# A nanobody against a Sel1 repeat protein

A phenylalanine sits amid a largely helical surface on the target, a Sel1 repeat-containing protein from Prevotella ruminicola. The binder is a nanobody that meets this surface with its CDR loops and part of its framework. All structures and binding outcomes here come from computation, not measurement.

Target sequence: MPKERNKADGYREKAYEGDTKAMNNLGVCYERGTGVKVSLELAFEWYMKAAEQGDVYGCFNVGECYSRRWRCTCQGDKKDRGVNR

Starting nanobody: QVQLQESGGGLVQAGGSLRLSCAASGRTFSINAMGWFRQAPGTEREFVAAIIRSDGSTYYADSVKGRFTISIDKAKNTVYLQMNSLKPEDTAVYYCAALVRRDPFSANIYWGQGTQVTVSS

This is the structural model for those sequences.
């Protein structure tokens, strides 16, 4: 039988179903590189999705992402015009 | 293993200011972040502000940016919420919360009992 590919796949499925705990855990997967390549942008997006639904852990995780911006190489905030500056 | 006690709530006129305090006790060195949430009657608890203990970074809900300031006194293990330019829509019970993280996938949230803030027009 095929094995579940990794933790991120399981969290992603549940996150798309609206499970805010899974959204947070998927964010952790992207932050730490668990079963996926590290992507702080995707980690932030998933934490924000949880926070927007009122999830307390999501709200704190978003706060920690802003703290990490001080220590990260470079990430832009939301752009008004997509890729155009 | 963390206990939180809020204080400083009360009645204030629109445009006024109020400062909330939240004293933490117990295993306070394990706290990673602290924050404030609020709940008005008939609504869900909503995020107000958070502060990261390690570097003092802050994050605010859009509805309070520029009016509220969260700060921490590490020596007293106390977080504050300075609320300026208060509006009637800020009326709510304000809850202090503390995040204690044991690993990236495991965290606990500790809550205070809440303090009532009422802003009259």
């Amino acid at each position: 039988m095929p094995k579940e590919r990794n933790k991120a796949d399981g969290y992603r499925e549940k996150a798309y179903e609206g499970d805010t705990k899974a959204m947070n855990n998927l964010g952790v997967c992207y932050e730490r590189g668990t079963g996926v390549k590290v992507s702080l942008e995707l980690a932030f997006e998933w934490y924000m999705k949880a926070a927007e639904q009122g999830d307390v852990y999501g709200c704190f995780n978003v706060g920690e992402c802003y703290s990490r911006r001080w220590r990260c190489t470079c990430q832009g905030d939301k752009k008004d015009r997509g890729v155009n500056r | 293993q963390v206990q939180l006690q809020e204080s400083g709530g009360g009645l204030v006129q629109a445009g006024g200011s109020l400062r909330l305090s939240c004293a933490a006790s117990g295993r306070t060195f394990s706290i990673n972040a602290m924050g404030w949430f609020r709940q008005a009657p008939g609504t869900e608890r909503e995020f107000v502000a958070a502060i990261i203990r390690s570097d003092g970074s802050t994050y605010y809900a859009d509805s309070v940016k520029g009016r509220f300031t969260i700060s921490i006194d590490k020596a007293k293990n106390t977080v504050y919420l300075q609320m300026n330019s208060l509006k009637p829509e800020d009326t709510a019970v304000y809850y202090c919360a503390a995040l204690v993280r044991r690993d990236p996938f495991s965290a606990n949230i500790y809550w205070g009992q809440g303090t009532q803030v009422t802003v009259s027009s």

Numbering runs sequentially along each chain and follows no antibody scheme. Mutations are always in the nanobody, and each variant is built on and compared with the current lead, the best design so far.

## Around the target's Phe60 and Ser67

Q: What does Ala50Pro + Ala107Gly do to the starting design?

A: It is predicted to bind much more tightly and becomes the current lead. In CDR2, Ala50 touched the target's Phe60, while the larger proline ring also reaches Cys59. In CDR3, Gly107 gives up packing against the target's Tyr57 but keeps the backbone hydrogen bond to it. The binder's Tyr59 gains a hydrogen bond to the target's Cys59 backbone. A fuller nonpolar fit may help, but neither mutation can be credited alone.

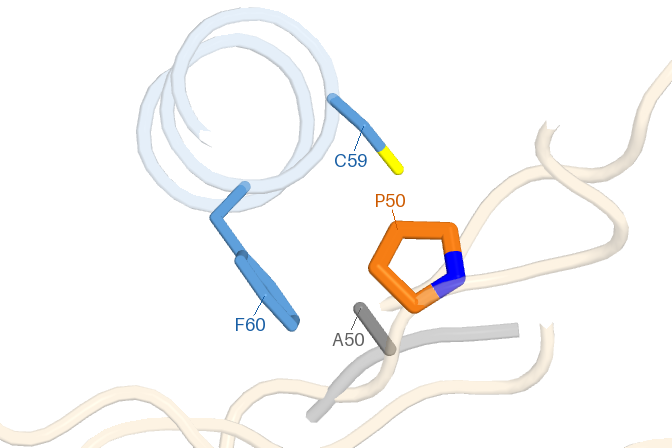
Ala50Pro beside the target's Cys59 and Phe60, with the old side chain gray, the new one orange and target residues blue. These views use one predicted model apiece and draw its polar contacts as dashes; the text follows the consensus of the predictions, so the two can differ.

Q: How does Gly35Ser + Asp55Thr compare?

A: It ranks far lower. Ser35 in CDR1 presses against the target's Phe60, which glycine only grazed. Thr55 in CDR2 keeps aspartate's hydrogen bond to the target's Ser67 but not its packing. The binder's Phe37 loses Phe60 and its Tyr59 loses the new hydrogen bond, so serine may be crowding a snug, nonpolar spot.

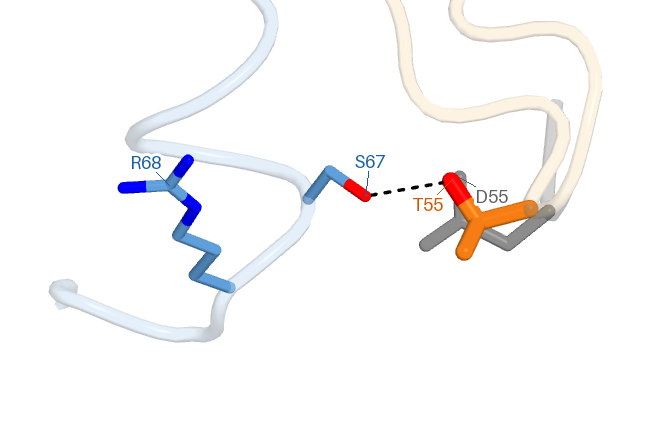
Asp55Thr with the target's Ser67 and Arg68.

Q: What follows from Ile52Gly + Ser54Asp in CDR2?

A: Predicted binding is much weaker. Ile52 lay across the target's Gly63, Glu64 and Ser67, and Ser54 just brushed Ser67. Neither replacement holds a steady contact. Losing isoleucine's bulk is a plausible cause, though the added charge may contribute.

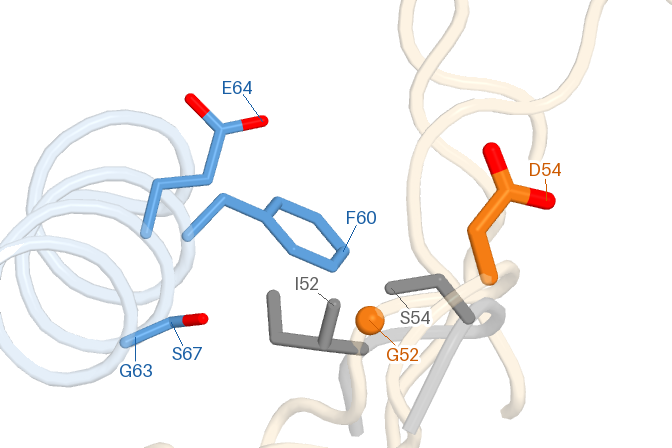
Ile52Gly + Ser54Asp near the target's Phe60, Gly63, Glu64 and Ser67.

Q: And Ile52Ala alone?

A: This variant ranks lower. Alanine only skims the target's Glu64 and Ser67, and the binder's Tyr59 loses its hydrogen bond to Cys59 and its packing on Gly63. A methyl group appears too short to cover this stretch of helix.

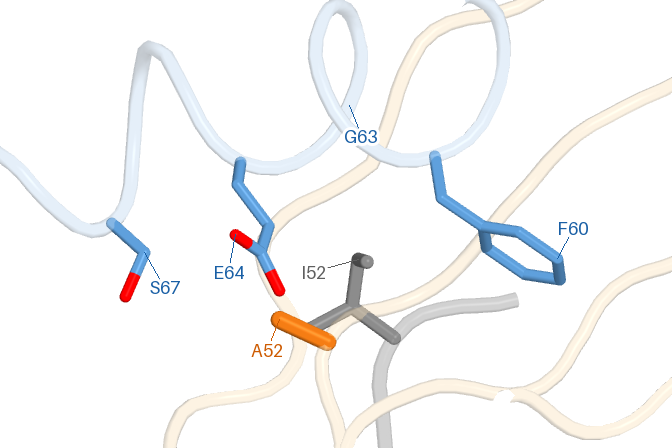
Ile52Ala near the target's Phe60, Gly63, Glu64 and Ser67.

## CDR3 and the target's Tyr57

Q: What is the effect of Leu99Pro?

A: It is predicted to strengthen binding and is carried forward. Like leucine, proline rests against the target's Tyr57 and Phe60. The change is around it: the backbones of binder Val100 and Arg101 now hydrogen-bond to Tyr57, while Gly107 no longer does. The binder's Asn32 also gains a hydrogen bond to the target's Glu64. Proline restricts the backbone and may hold CDR3 in a shape that suits the tyrosine.

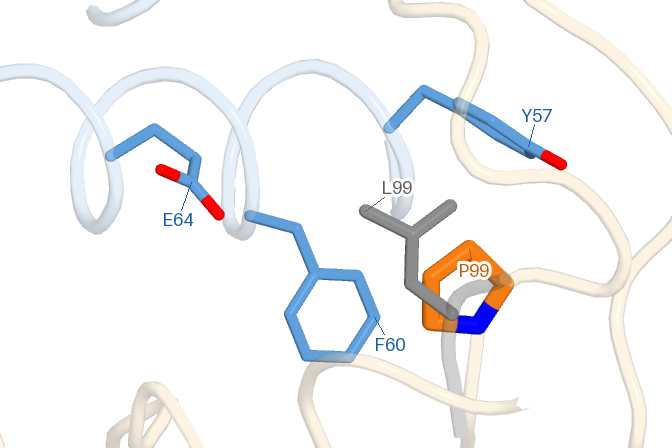
Leu99Pro with the target's Tyr57, Phe60 and Glu64.

Q: How does Ser106Thr + Ile109Phe fare?

A: By the model, it is far less likely to bind. Ser106 nestled against the target's Lys21 and hydrogen-bonded to Asn24 and, through its backbone, Asn25. Threonine keeps only a faint touch on Asn25, perhaps because its extra methyl does not fit. Phe109 adds the target's Phe60 to isoleucine's contacts with Val56 and Tyr57, yet the pair still loses.

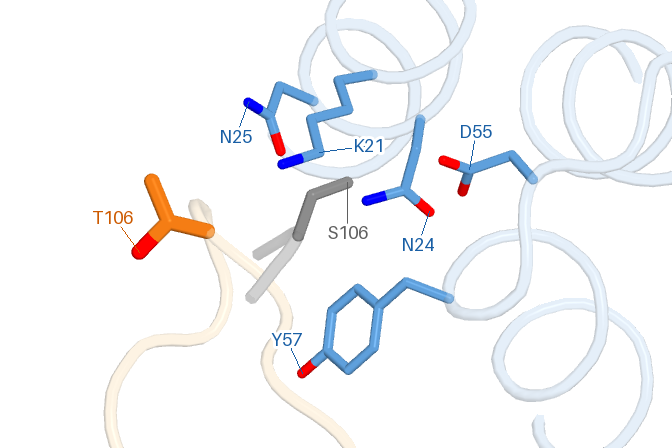
Ser106Thr among the target's Lys21, Asn24, Asn25, Asp55 and Tyr57.

Q: What about Ser106Asn + Ile109Thr at the same positions?

A: It is predicted to bind more weakly. Asparagine can form hydrogen bonds, but here it reproduces none of serine's. The smaller, more polar Thr109 keeps the target's Val56 and lets go of Tyr57. Position 106 seems to need serine's small size as well as its polarity, though both variants also alter 109.

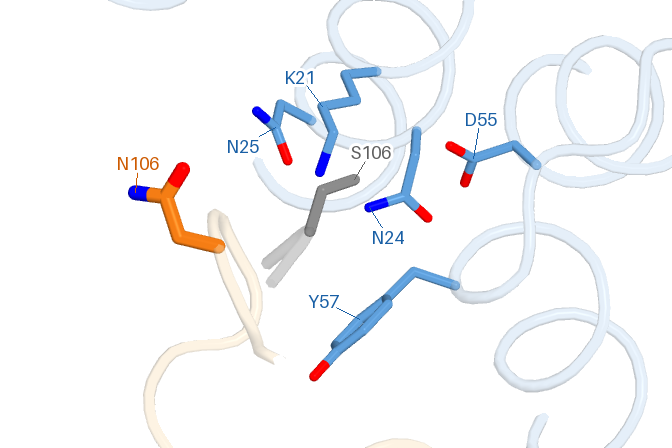
Ser106Asn among the target's Lys21, Asn24, Asn25, Asp55 and Tyr57.

## The rim and center of the site

Q: Where does Asp55Gly + Asp103Glu rank?

A: It ranks lower than the current lead. Gly55 replaces aspartate's hydrogen bond to the target's Ser67 with a backbone one. In CDR3, the longer Glu103 forms a salt bridge with the target's Arg32, which aspartate scarcely reached. However, framework Phe37 loses the target's Cys59, and Phe47 loses Ala51 and Glu52. The salt bridge may not repay that lost packing.

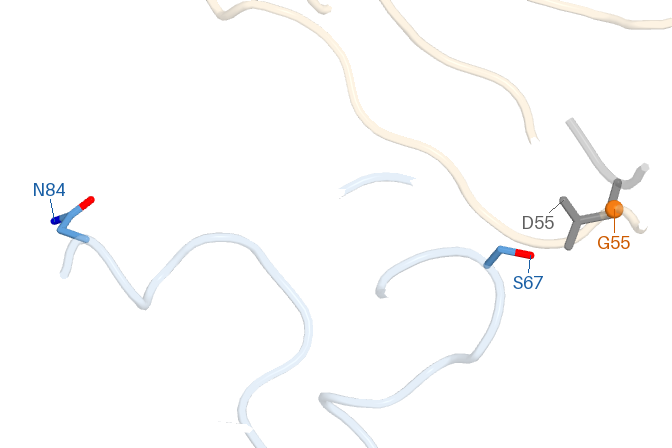
Asp55Gly with the target's Ser67 and Asn84.

Q: What happens with Ala98Leu + Gly107Val in CDR3?

A: The pair is predicted to weaken binding greatly. Ala98 lightly touched the target's Phe60, whereas leucine finds no stable partner. Val107 leans on the target's Tyr57, which glycine only brushed. The nanobody shifts, losing Phe47's contacts with the target's Ala51 and Glu52, which suggests that the added bulk is poorly accommodated.

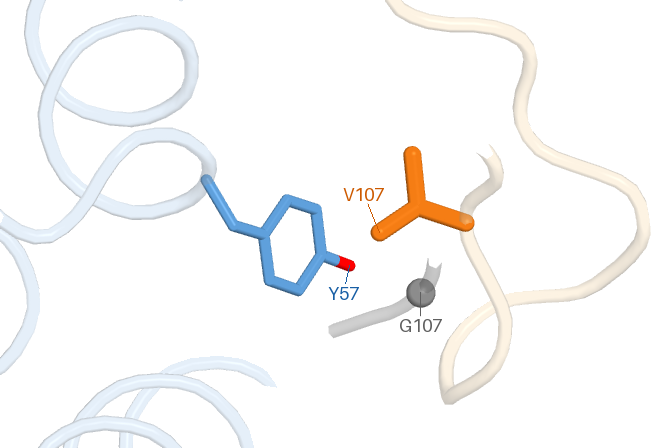
Gly107Val beside the target's Tyr57.

Q: What comes of Ala33Ser + Pro50Ala?

A: It ranks much lower. Ser33 in CDR1 stays against the target's Phe60 and adds a hydrogen bond to Glu64, while Ala50 keeps Phe60 but gives up Cys59. The pose moves, and the binder's Asn32 loses its own bond to Glu64. The result fits a role for Pro50 in seating the nanobody, without isolating it.

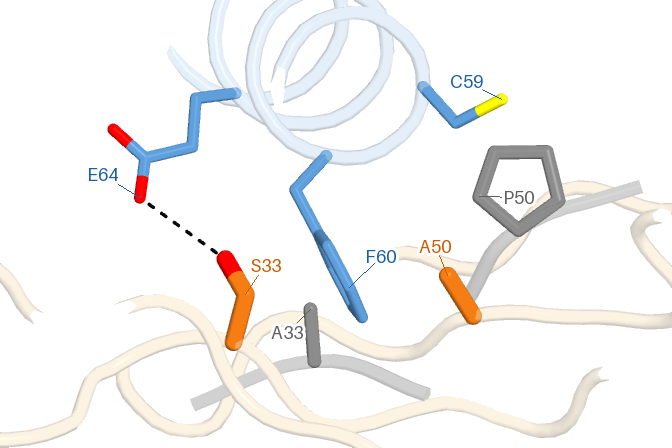
Ala33Ser + Pro50Ala with the target's Cys59, Phe60 and Glu64.

Q: What does Ala33Gly do alone?

A: Predicted binding is about the same, and the current lead stays. Without the methyl group, packing on the target's Phe60 fades to a light touch. That contact appears dispensable, perhaps because Pro50 and Pro99 also cover the ring.

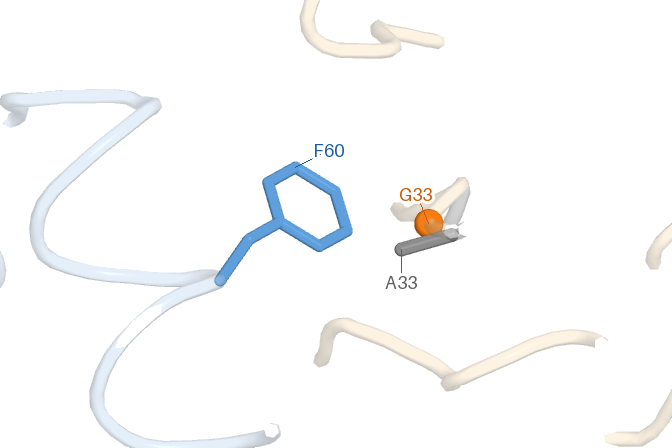
Ala33Gly beside the target's Phe60.

Q: How does the model judge Pro50Ala + Gly107Val?

A: It is much less likely to bind. No reliable pose emerges, so the new contacts cannot be read. The pair removes the proline that met the target's Cys59 and Phe60 and adds bulk near Tyr57. Each mutation appeared in an earlier large drop, but neither has been tested alone.

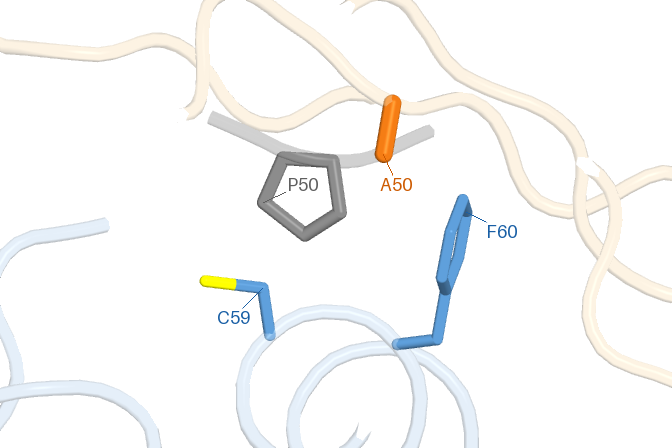
Pro50Ala at the target's Cys59 and Phe60.

Q: What does the isomer swap Ile52Leu do?

A: It is predicted to weaken binding. Leucine still covers the target's Gly63 and Glu64 but misses Ser67. The binder's Asn32 also loses its bond to Glu64, and its Tyr59 loses the target's Met48. Since the two side chains are the same size, isoleucine's branching near the backbone probably matters.

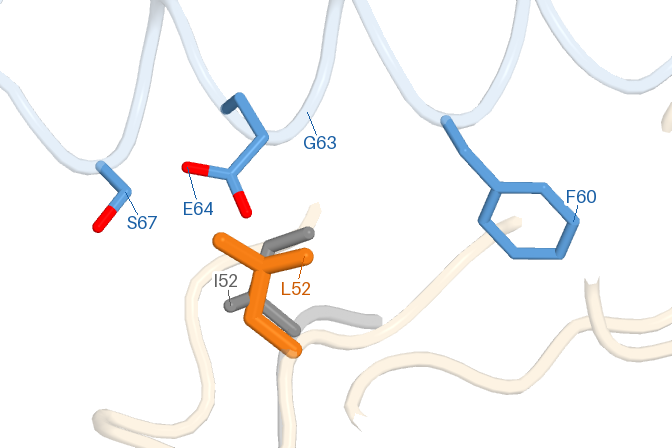
Ile52Leu near the target's Phe60, Gly63, Glu64 and Ser67.

## The CDR3 tip and the aromatic contacts

Q: What is the result of Pro104Val + Ser106Arg?

A: This variant ranks far lower. Pro104 sat against the target's Val28 and Arg32, with its backbone hydrogen-bonded to Asn24 and Asn61. Neither Val104 nor Arg106 keeps a steady contact, so serine's hydrogen bonds vanish too. Removing proline's constraint while putting a long cation near the target's Lys21 may dislodge the loop tip.

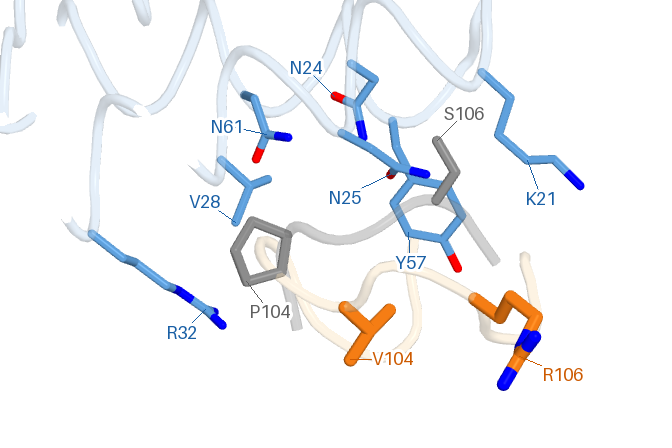
Pro104Val + Ser106Arg with the target's Lys21, Asn24, Asn25, Val28, Arg32, Tyr57 and Asn61.

Q: How does Tyr59Ala + Ala97Phe perform?

A: It is far less likely to bind, by the model, which finds no dependable pose. Tyr59 in CDR2 spanned the target's Met48, Val62, Gly63 and Tyr66 and hydrogen-bonded to the Cys59 backbone, a reach alanine cannot match. Ala97 in CDR3 only grazed the target's Val56 and Phe60, where a phenyl ring might clash. Either mutation could be responsible.

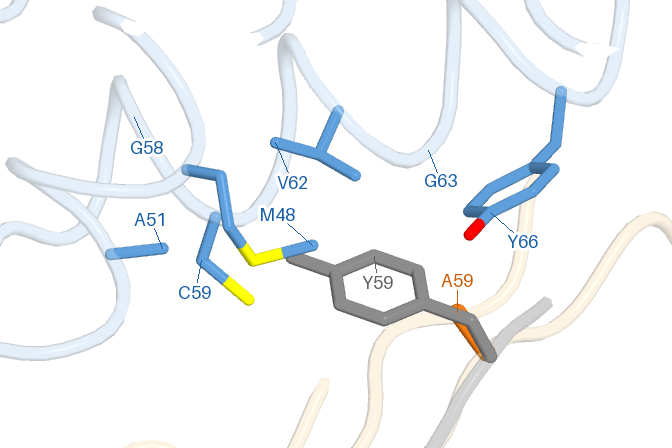
Tyr59Ala, laid onto the earlier design's pose, with the target's Met48, Ala51, Gly58, Cys59, Val62, Gly63 and Tyr66.

Q: What does Ala33Gly + Phe105Trp bring?

A: It is predicted to bind more tightly and becomes the current lead. Trp105 keeps phenylalanine's contacts with the target's Tyr11, Asn25 and Val28 and extends to Cys29. Gly33 again only skims Phe60, while binder Ala97 and Pro99 gain the target's Val56. Since Ala33Gly alone made no clear difference, the larger indole ring is the likely source of the gain.

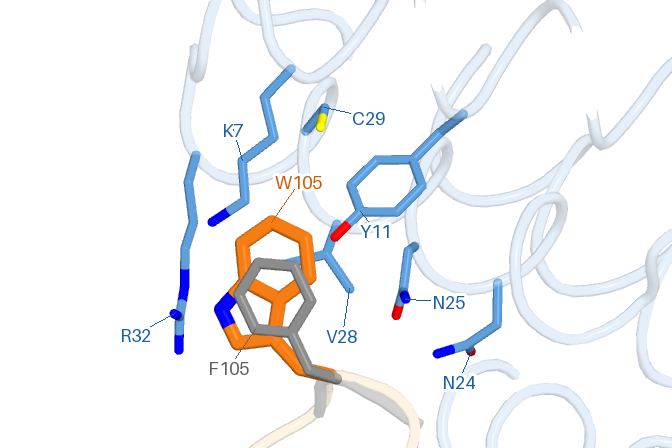
Phe105Trp with the target's Lys7, Tyr11, Asn24, Asn25, Val28, Cys29 and Arg32.

Q: What does Arg101Ser + Arg102Glu change?

A: It ranks about level with the current lead and is not kept. Position 101 hydrogen-bonds to the target's Tyr57 through its backbone, which serine does as readily as arginine. Position 102 has no steady contact before or after, which may explain why so large a change in charge matters so little.

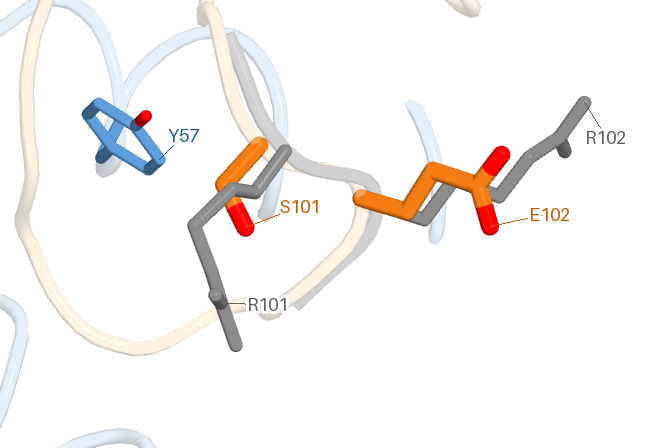
Arg101Ser + Arg102Glu near the target's Tyr57.

## The whole interface

The best design carries Ala33Gly + Ala50Pro + Leu99Pro + Phe105Trp + Ala107Gly. It ranks far higher than the start, and its modelled interface is confident.

Final nanobody: QVQLQESGGGLVQAGGSLRLSCAASGRTFSINGMGWFRQAPGTEREFVAPIIRSDGSTYYADSVKGRFTISIDKAKNTVYLQMNSLKPEDTAVYYCAAPVRRDPWSGNIYWGQGTQVTVSS

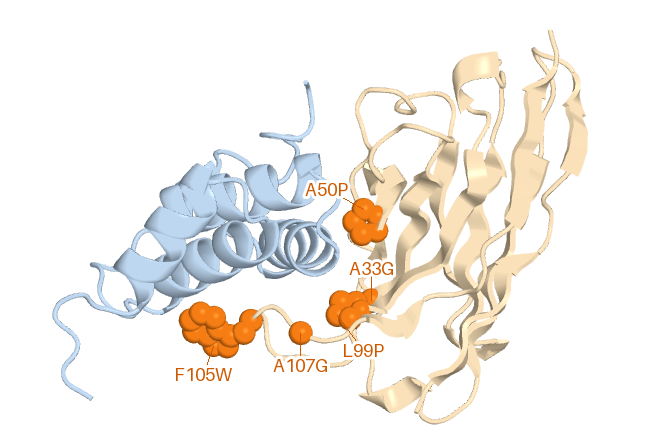
The final complex, with the target pale blue, the binder pale orange and side chains that differ from the start as orange spheres.

The predictions favor close nonpolar cover over the target's Val56, Tyr57, Cys59 and Phe60, supplied by binder Pro50, Pro99 and Ile109 with framework Phe37, Phe47 and Trp111. Along the helix running to the target's Ser67, they favor isoleucine at binder position 52 over smaller residues or leucine, and a broad, hydrogen-bonding tyrosine at 59.

At the CDR3 tip, they favor proline at 104, a large aromatic at 105 facing the target's Tyr11 and Val28, and a small serine at 106 for the target's Asn24 and Asn25. The side chains at binder positions 101 and 102 appear tolerant, and 33 accepts alanine or glycine.

The predictions argue against added bulk at binder positions 35, 97, 98, 106 and 107, though that evidence comes from paired mutations. They also discourage gaining a hydrogen bond or salt bridge at the expense of established packing.